# A nanobody on the surface of Peptidase M15

Let's begin with the patch of Peptidase M15 that our nanobody covers. It pairs a helix presenting a phenylalanine ring with a loop carrying a proline and neighbouring cysteines.

The target: MAKDFWKKVRFFERSHFACPCCGKCEMSEELIFKLDHIRECLGVPIIITSGFRCEFHNKAVGGVPDSSHLKGLAVDISIPTSAYRYNLITYAVILRIPRIGIGANFIHLDIDKSKPCPVMWVY

The starting nanobody: QLQLVESGGGLVQAGGSMRLSCAASGSISNYIMGWHRQAPGKQRELVAAIHKDLTKYDDSVKGRFTISRDNTKNTVYLQMNSLKVEDTAVYYCARFGYTNTEPHYWGQGTQVTVSS

This is the structural model for those sequences.
């Protein structure tokens, strides 16, 4: 059963975050509302490329065994331009996303407090 | 453009067995391959997936269905044993795209009907 908090989310749907293999979606409510606020501040669409991952999918894409995606505590976002990257990071910091991974064409946003916080890294 | 063609479906009595095949027009060896099914009025759902030596099964088919592949024939198989009426559906083969991030190519489907 999908959680009712999705009814209060303005810019995203559960399907944007579901594991593409099996459709399971156990996303953190905190992360989703932070993303919703970030999207509002950013003023342009956010394209989610990875949300919840089941164990099979996580292994298949080279994810680490303790990936925060397995817990619904992380998302990967497509980054089309350098200006978009700058603005996304700005609002992620303002909205207190504690873990930020920077890839060449994506950003990993992560709220897994069982891991070092606050941190930012490059891939 | 990659093409996927399912075969092997049909009518079978409950308790019986059936083997589905999915022939790809190109390489499958480095991609997630999957079988999905869609019963009337239901959403399409994953049945089984395979990537290299990793496999995944929906709980409703675990122990009864086996996914396998032959990379030299670019073919994926679904062996279905101990079939139940609730397994009745159109079965679709899928291949993920280059980064294995989502299913990108779909077959046209093969009907499996399980009668009691």
């Amino acid at each position: 059963m999908a959680k009712d908090f999705w009814k209060k989310v303005r810019f995203f749907e559960r399907s944007h975050f579901a594991c593409p293999c099996c459709g399971k979606c156990e996303m953190s409510e905190e992360l989703i509302f932070k993303l919703d606020h970030i999207r509002e501040c950013l003023g342009v669409p956010i394209i989610i490329t990875s949300g919840f991952r089941c164990e099979f999918h996580n292994k298949a894409v080279g994810g680490v065994p303790d990936s925060s995606h397995l817990k619904g505590l992380a998302v990967d976002i497509s980054i089309p331009t350098s200006a978009y990257r700058y603005n996304l990071i700005t609002y992620a910091v303002i909205l207190r996303i504690p873990r930020i991974g920077i890839g060449a064409n994506f950003i990993h946003l992560d709220i897994d407090k069982s891991k070092p916080c606050p941190v930012m890294w490059v891939y | 453009q990659l093409q996927l063609v399912e075969s092997g479906g049909g009518l079978v009595q409950a308790g019986g067995s059936m083997r589905l095949s999915c022939a790809a027009s190109g390489s499958i060896s480095n991609y997630i391959m999957g079988w999905h099914r869609q019963a009337p009025g239901k959403q399409r759902e994953l049945v089984a997936a395979i990537h290299k030596d990793l496999t995944k099964y929906d709980d409703s088919v675990k122990g009864r269905f086996t996914i396998s592949r032959d990379n030299t024939k670019n073919t994926v198989y679904l062996q279905m044993n101990s079939l139940k009426v609730e397994d009745t559906a159109v079965y679709y083969c899928a291949r993920f795209g280059y980064t294995n991030t989502e299913p990108h190519y779909w077959g046209q489907g093969t009907q499996v009907t399980v009668s009691s």

Numbering is sequential along each chain, with no antibody scheme. Every structure here is computed, and every change in binding is predicted rather than measured.

At the outset, the binder's CDR1 and CDR2 loops surround target Phe56, while CDR3 reaches target Pro20, Cys21 and His57. Each candidate is built from, and compared with, the best design so far, which we call the template.

## 1. Lys56Asn/Thr99Asn

If we mutate the binder by Lys56Asn/Thr99Asn, it is predicted to bind far less strongly. In the template, CDR2's Lys56 lies against target Cys22, Cys54 and Phe56, while CDR3's Thr99 grazes Val61. Asparagine may be too short to replace lysine, but no reliable pose emerges to check.

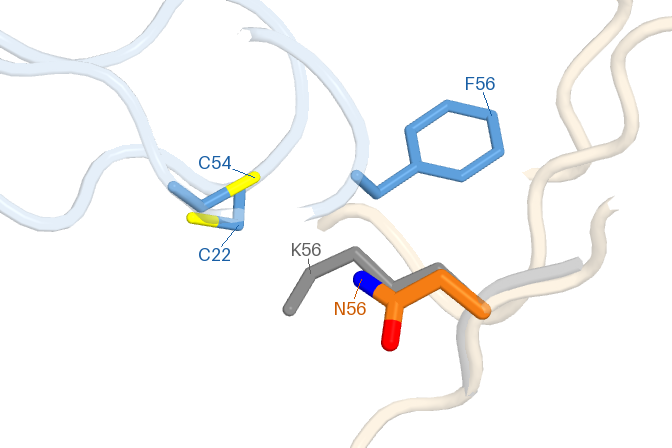
Lys56Asn laid onto the template's pose, with the old side chain gray, the new one orange, and target Cys22, Cys54 and Phe56 blue. Only one of the repeated predictions is pictured each time, with dashes for its possible hydrogen bonds; the text goes by what most predictions agree on, which may be fewer bonds.

## 2. His51Glu/Thr101Ser

If His51Glu/Thr101Ser is introduced, binding is expected to weaken sharply. CDR2's His51 rests on target Phe56 and Ala60, whereas CDR3's Thr101 hardly meets the target. A carboxylate plausibly suits that nonpolar patch poorly, though the candidate's placement is uncertain.

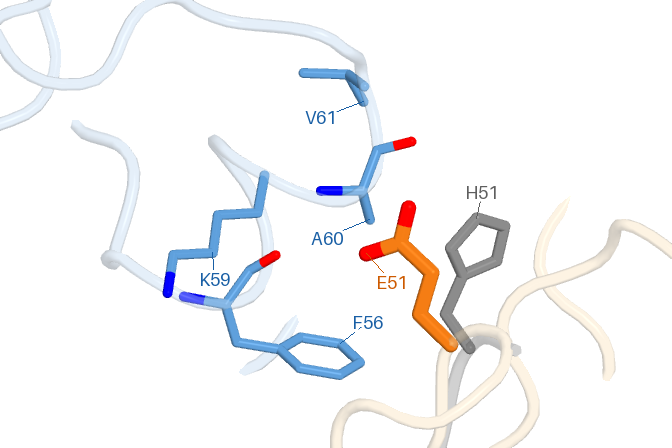
His51Glu laid onto the template's pose, near target Phe56 and Ala60.

## 3. Lys56Thr/Asn100Phe

A quick look at Lys56Thr/Asn100Phe: it seems to hurt predicted binding badly. Binder Lys56 is shortened again, and a bulky ring replaces CDR3's Asn100, whose backbone hydrogen-bonds to target His57. We have no trustworthy pose, and either mutation could be responsible.

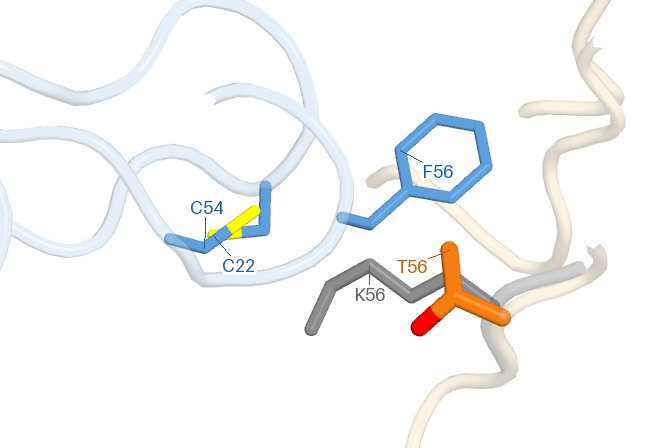
Lys56Thr on the template's pose, beside target Cys22, Cys54 and Phe56.

## 4. Lys56Gln/Thr101Phe

Predicted binding after Lys56Gln/Thr101Phe: greatly reduced, tentatively. Glutamine keeps much of lysine's length beside target Phe56 but loses its charge, and phenylalanine may crowd the spot where threonine skims target Pro20 and His57. The modelled complex is too uncertain to separate these ideas.

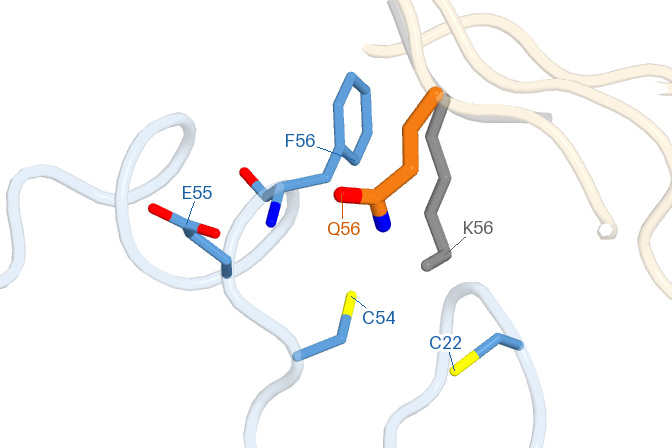
Lys56Gln on the template's pose, beside target Cys22, Cys54 and Phe56.

## 5. Ile32Glu/Thr101Asn

With Ile32Glu/Thr101Asn, the nanobody is predicted to bind much less strongly. CDR1's Ile32 covers target Phe56 and Ala60, so glutamate would put charge against a hydrophobic surface. That remains an inference, since no clear pose forms and binder position 101 changes too.

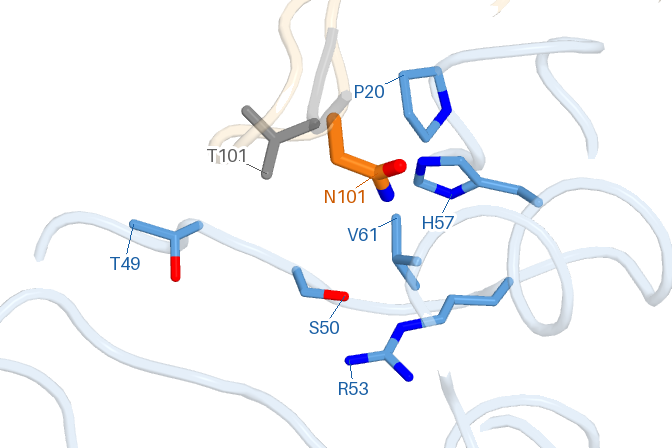
Thr101Asn on the template's pose, near target Pro20, Thr49 and His57.

## 6. Leu54Gly/Tyr98Thr

Introduce Leu54Gly/Tyr98Thr, and computed binding improves greatly. In CDR2, glycine gives up most of leucine's packing against target Phe56 and Lys59. In CDR3, where Tyr98 has no stable partner, the Thr98 backbone hydrogen-bonds to target His57.

The pose shifts. Binder Asn100 leaves His57, bonds to the backbone of target His16 and Ala18, and pairs backbone to backbone with target Thr49. These gains seem to outweigh binder Phe96 and Pro103 lifting off target Pro20. This becomes the template.

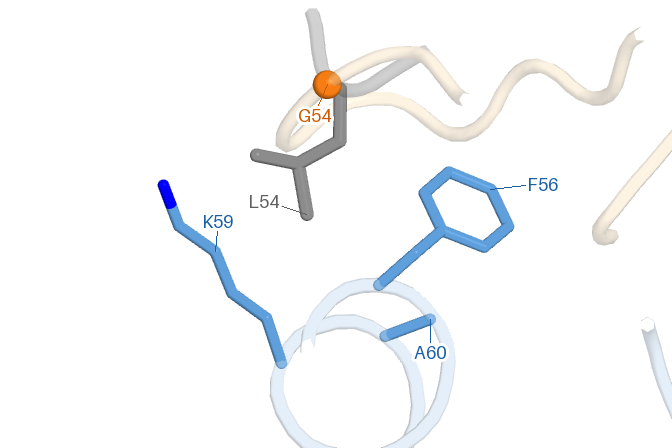
Leu54Gly beside target Phe56, Lys59 and Ala60.

## 7. Gly54Leu/His104Asn

A first reading of Gly54Leu/His104Asn: it seems to help predicted binding. Leucine again meets target Phe56 and Lys59, and CDR3's Asn104 keeps histidine's hydrogen bond to the target Pro20 backbone, though not its packing. Elsewhere, framework His36 bonds to the target Cys21 backbone, binder Phe96 regains Pro20, and binder Thr101 meets target Thr49.

Both mutations carry forward. Since leucine returns without undoing the earlier gain, that gain probably comes from Tyr98Thr.

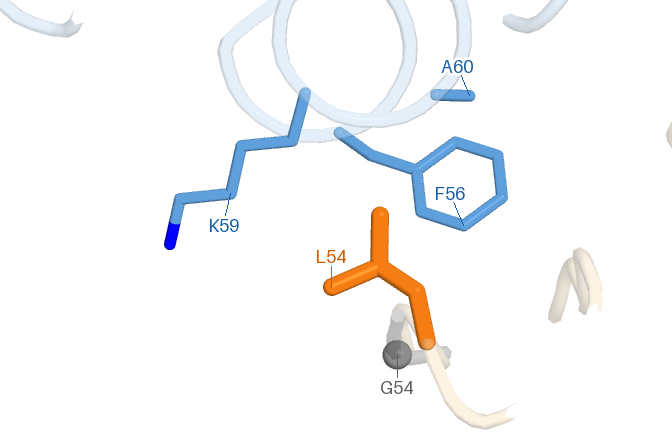
Gly54Leu beside target Phe56, Lys59 and Ala60.

## 8. Phe96Leu/Thr98Phe

Modelled binding after Phe96Leu/Thr98Phe: about unchanged, tentatively. Binder Leu96 holds target Cys21 but loses Pro20, while Phe98 keeps the backbone bond to target His57 and adds packing against Val61. Loss and gain may cancel, and the template stays.

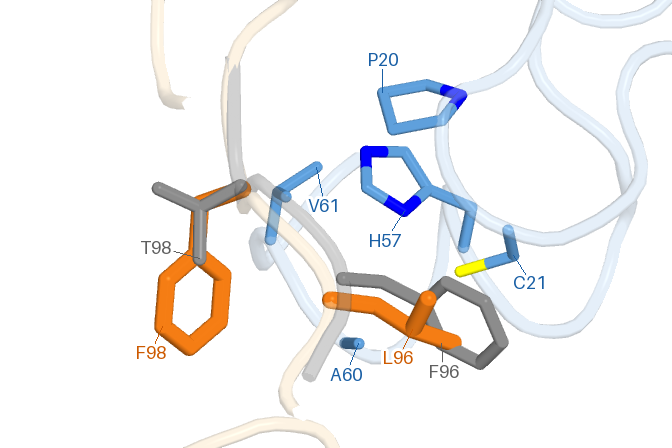
Phe96Leu/Thr98Phe with target Pro20, Cys21, His57 and Val61.

## 9. Asn30Thr/Asn104Thr

Mutated by Asn30Thr/Asn104Thr, the binder is expected to bind about as strongly. CDR1 position 30 has no lasting contact either way. Thr104 loses the hydrogen bond to target Pro20, suggesting that bond is dispensable. We keep the template.

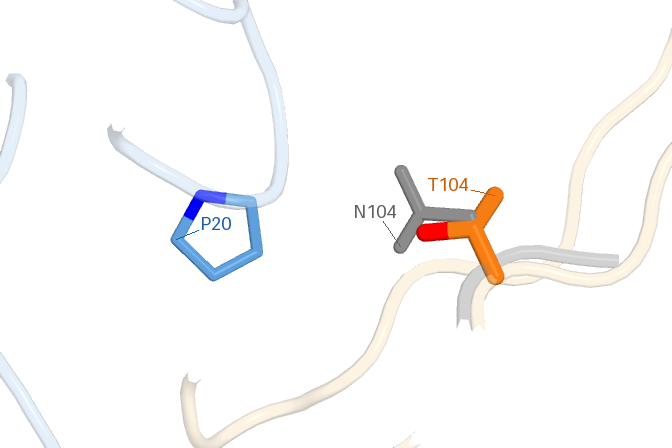
Asn104Thr beside target Pro20.

## 10. Gly97Val/Thr98Glu/Thr99His

If Gly97Val/Thr98Glu/Thr99His goes in, predicted binding falls steeply. In the template, this CDR3 stretch brushes target Pro20, bonds to His57 and leans on Thr49. Losing glycine's flexibility while adding bulk and charge may distort the loop, but there is no dependable pose to show it.

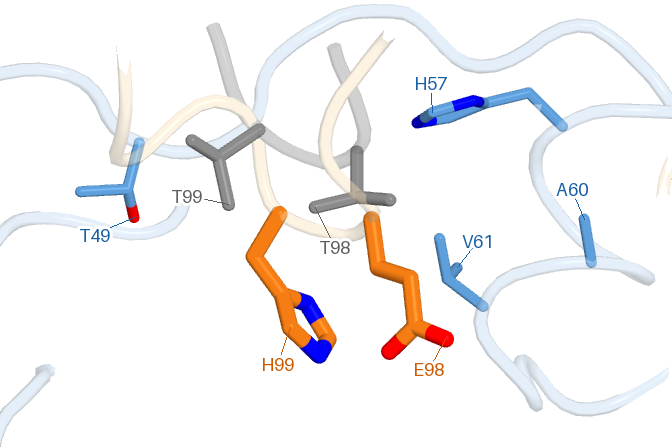
Thr98Glu/Thr99His with target Thr49, His57 and Val61.

## 11. Ala49Ile/Lys56Met/Asn100Ser

At a glance, Ala49Ile/Lys56Met/Asn100Ser seems to hurt modelled binding severely. CDR2's small Ala49 sits against target Phe56, where isoleucine may not fit. Methionine removes the charge of binder Lys56, and serine may fall short of Asn100's backbone partners. With the pose unresolved, all remain suspects.

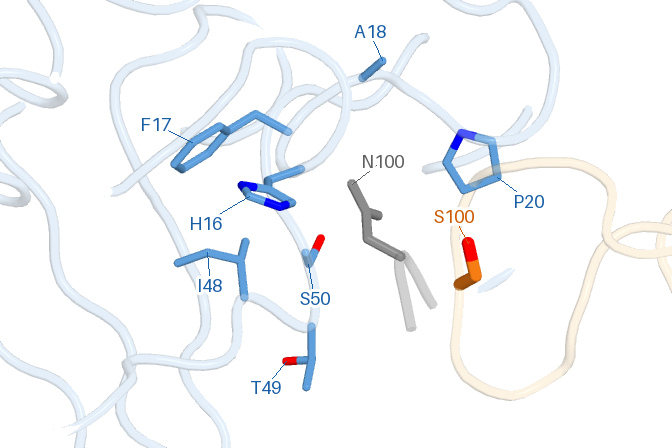
Asn100Ser on the template's pose, near target His16, Ala18 and Thr49.

## 12. Asn100Gln/Asn104Gln

Computed binding after Asn100Gln/Asn104Gln: much reduced, provisionally. Each amide moves just one carbon outward. Gln100 still bonds to target Ala18 and Thr49, but loses the His16 bond and the Pro20 packing, while Gln104 loses its bond to Pro20. Binder Ile32 and Thr101 also slip off target Cys21 and Thr49, respectively. Given candidate 9, position 100 is the likelier cause.

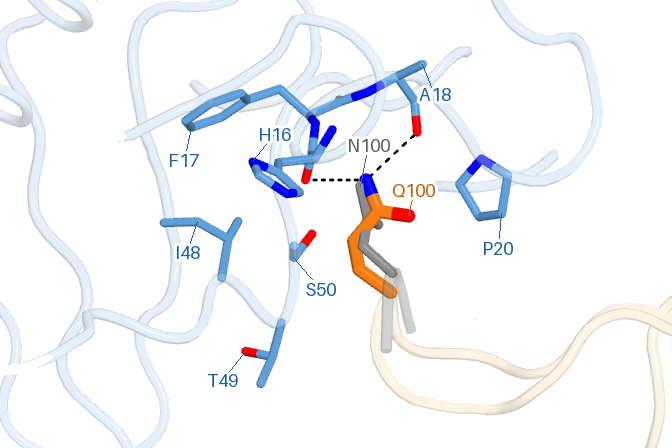
Asn100Gln with target His16, Ala18, Pro20 and Thr49.

## 13. Asn100Ser/Asn104Thr

If we make Asn100Ser/Asn104Thr, the nanobody is predicted to bind far less strongly. Ser100 keeps target His16 and Thr49 but loses Ala18 and Pro20, and packing by binder Phe96 and Thr101 recedes. Because candidate 9 tolerates Asn104Thr, the evidence points to serine. Asparagine appears just the length to bridge His16 and Ala18.

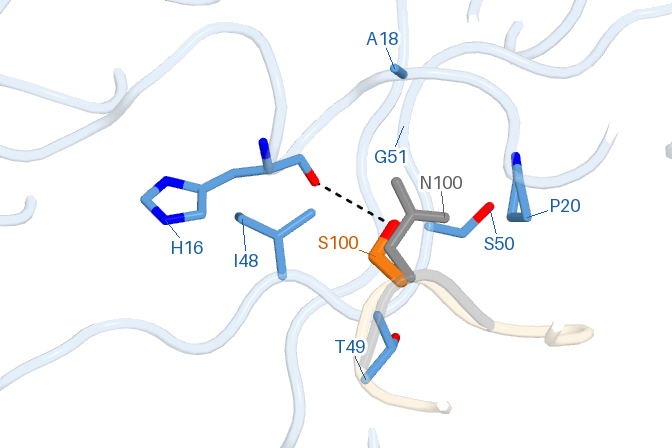
Asn100Ser with target His16, Ala18, Pro20 and Thr49.

## 14. Ile32Met/Leu54Asp

Once Ile32Met/Leu54Asp is introduced, binding is expected to weaken greatly. Met32 keeps target Cys21 and Phe56 but swaps Ala60 for His57. Asp54 trades leucine's packing for a salt bridge with target Lys59, and binder Asn100 comes off Pro20. The charge pair apparently cannot make up for the disturbed packing.

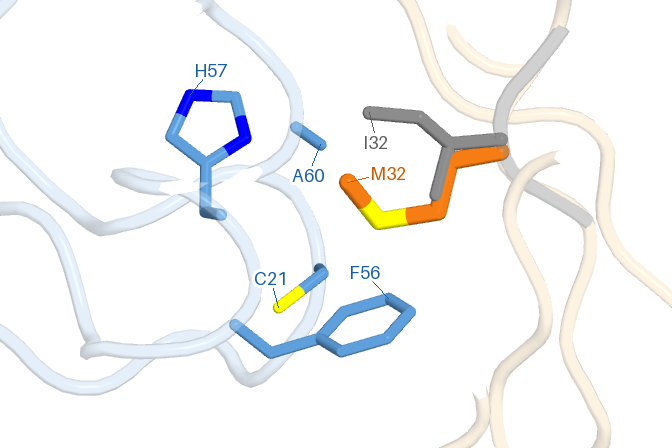
Ile32Met with target Cys21, Phe56, His57 and Ala60.

## 15. Ala49Tyr/Leu54Ile/Lys56Asn

A quick pass on Ala49Tyr/Leu54Ile/Lys56Asn: it seems very harmful to predicted binding. All these CDR2 positions touch target Phe56 in the template. Changing size, branching and charge together may spoil the fit around that ring, although the candidate cannot be placed reliably.

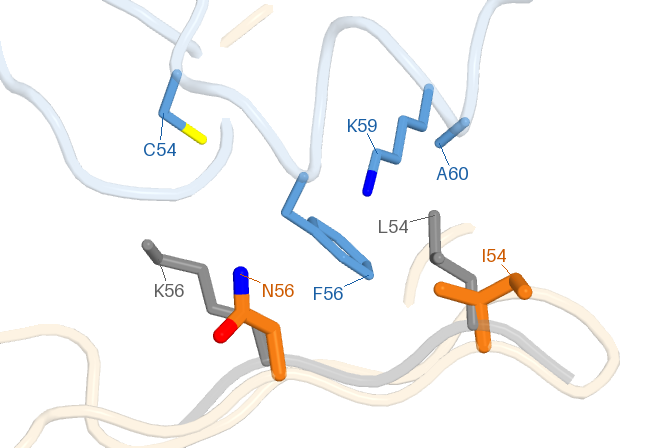
Leu54Ile/Lys56Asn on the template's pose, near target Cys54, Phe56 and Lys59.

## 16. Ile50Ser/Phe96Tyr

Expected binding after Ile50Ser/Phe96Tyr: far lower, tentatively. CDR2's Ile50 scarcely touches target Phe56, so it may mainly support the nanobody's fold. Tyrosine adds a hydroxyl where Phe96 meets target Pro20 and Cys21. Lacking a convincing pose, we cannot tell which matters.

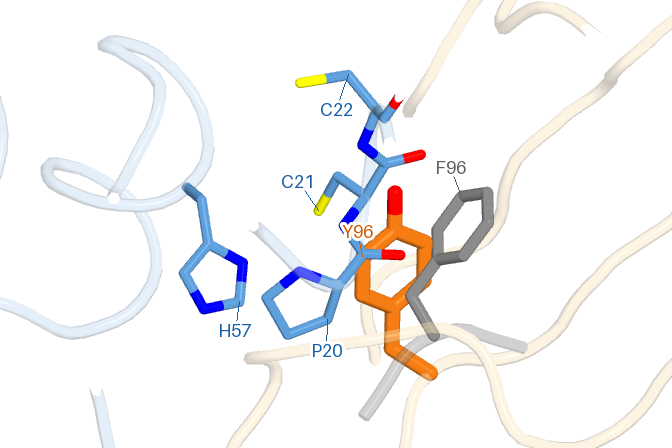
Phe96Tyr on the template's pose, near target Pro20 and Cys21.

## 17. Ile32Val/Thr99Tyr/Asn100Phe

Carrying Ile32Val/Thr99Tyr/Asn100Phe, the binder is predicted to bind much more weakly. Valine trims a side chain touching target Phe56, tyrosine adds bulk by target Thr49, and phenylalanine cannot make Asn100's side-chain hydrogen bonds. Any of these could contribute, and the pose is again in doubt.

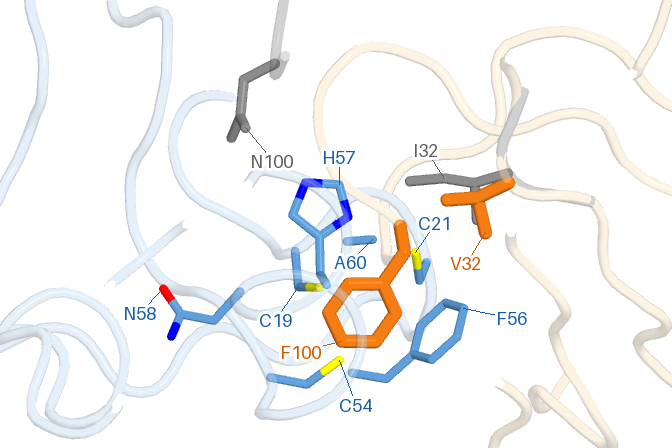
Ile32Val/Asn100Phe on the template's pose, near target Cys21, Phe56 and His57.

## 18. His51Phe/Thr98Phe/Pro103Lys

If His51Phe/Thr98Phe/Pro103Lys is introduced, predicted binding improves. Phe51 covers target Phe56 and Ala60 as histidine does, but with a more hydrophobic ring. Phe98 retains the backbone bond to target His57 and adds Val61, this time with binder Phe96 intact. CDR3 position 103 makes no persistent contact before or after. The rings are a plausible explanation, though no mutation is isolated, and all carry forward.

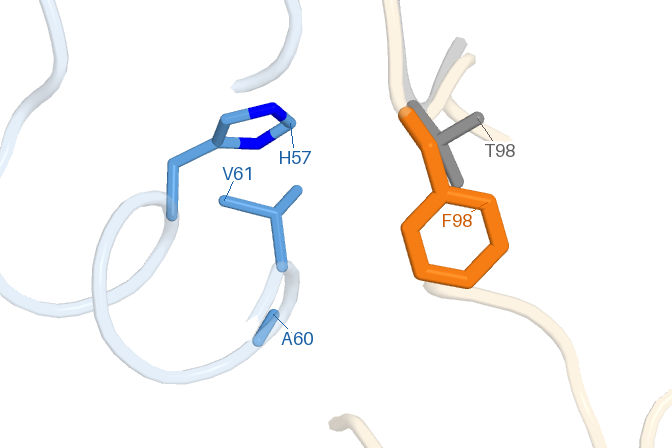
Thr98Phe with target His57, Ala60 and Val61.

## What this target wants

Candidate 18 is the best overall. It differs from the start by His51Phe/Tyr98Phe/Pro103Lys/His104Asn and is predicted to bind far more strongly, through a confidently modelled interface.

Its sequence: QLQLVESGGGLVQAGGSMRLSCAASGSISNYIMGWHRQAPGKQRELVAAIFKDLTKYDDSVKGRFTISRDNTKNTVYLQMNSLKVEDTAVYYCARFGFTNTEKNYWGQGTQVTVSS

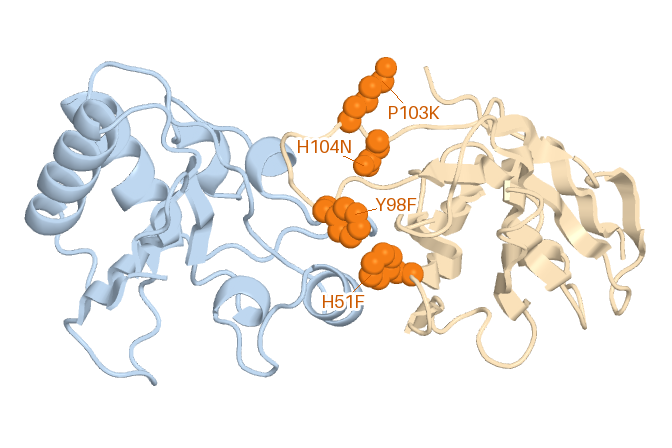
The final complex, with the target pale blue, the binder pale orange and side chains that differ from the start as orange spheres.

The predictions favor a largely nonpolar collar around target Phe56: binder Ile32, small Ala49, aromatic Phe51, Leu54 and the long chain of Lys56. At the target's Pro20 to Cys22 loop, the favored design packs with Phe96 and framework Leu46, and hydrogen-bonds through His36 and the seemingly replaceable Asn104.

In CDR3, they favor asparagine at 100, bridging the target backbone at His16, Ala18 and Thr49, flanked by threonines resting on Thr49. Binder position 98 reaches target His57 through its backbone and accepts threonine or phenylalanine.

Although the mutations come in groups, the predictions argue against acidic residues in the collar, bulk at binder position 49, replacing Lys56, and either lengthening or shortening Asn100.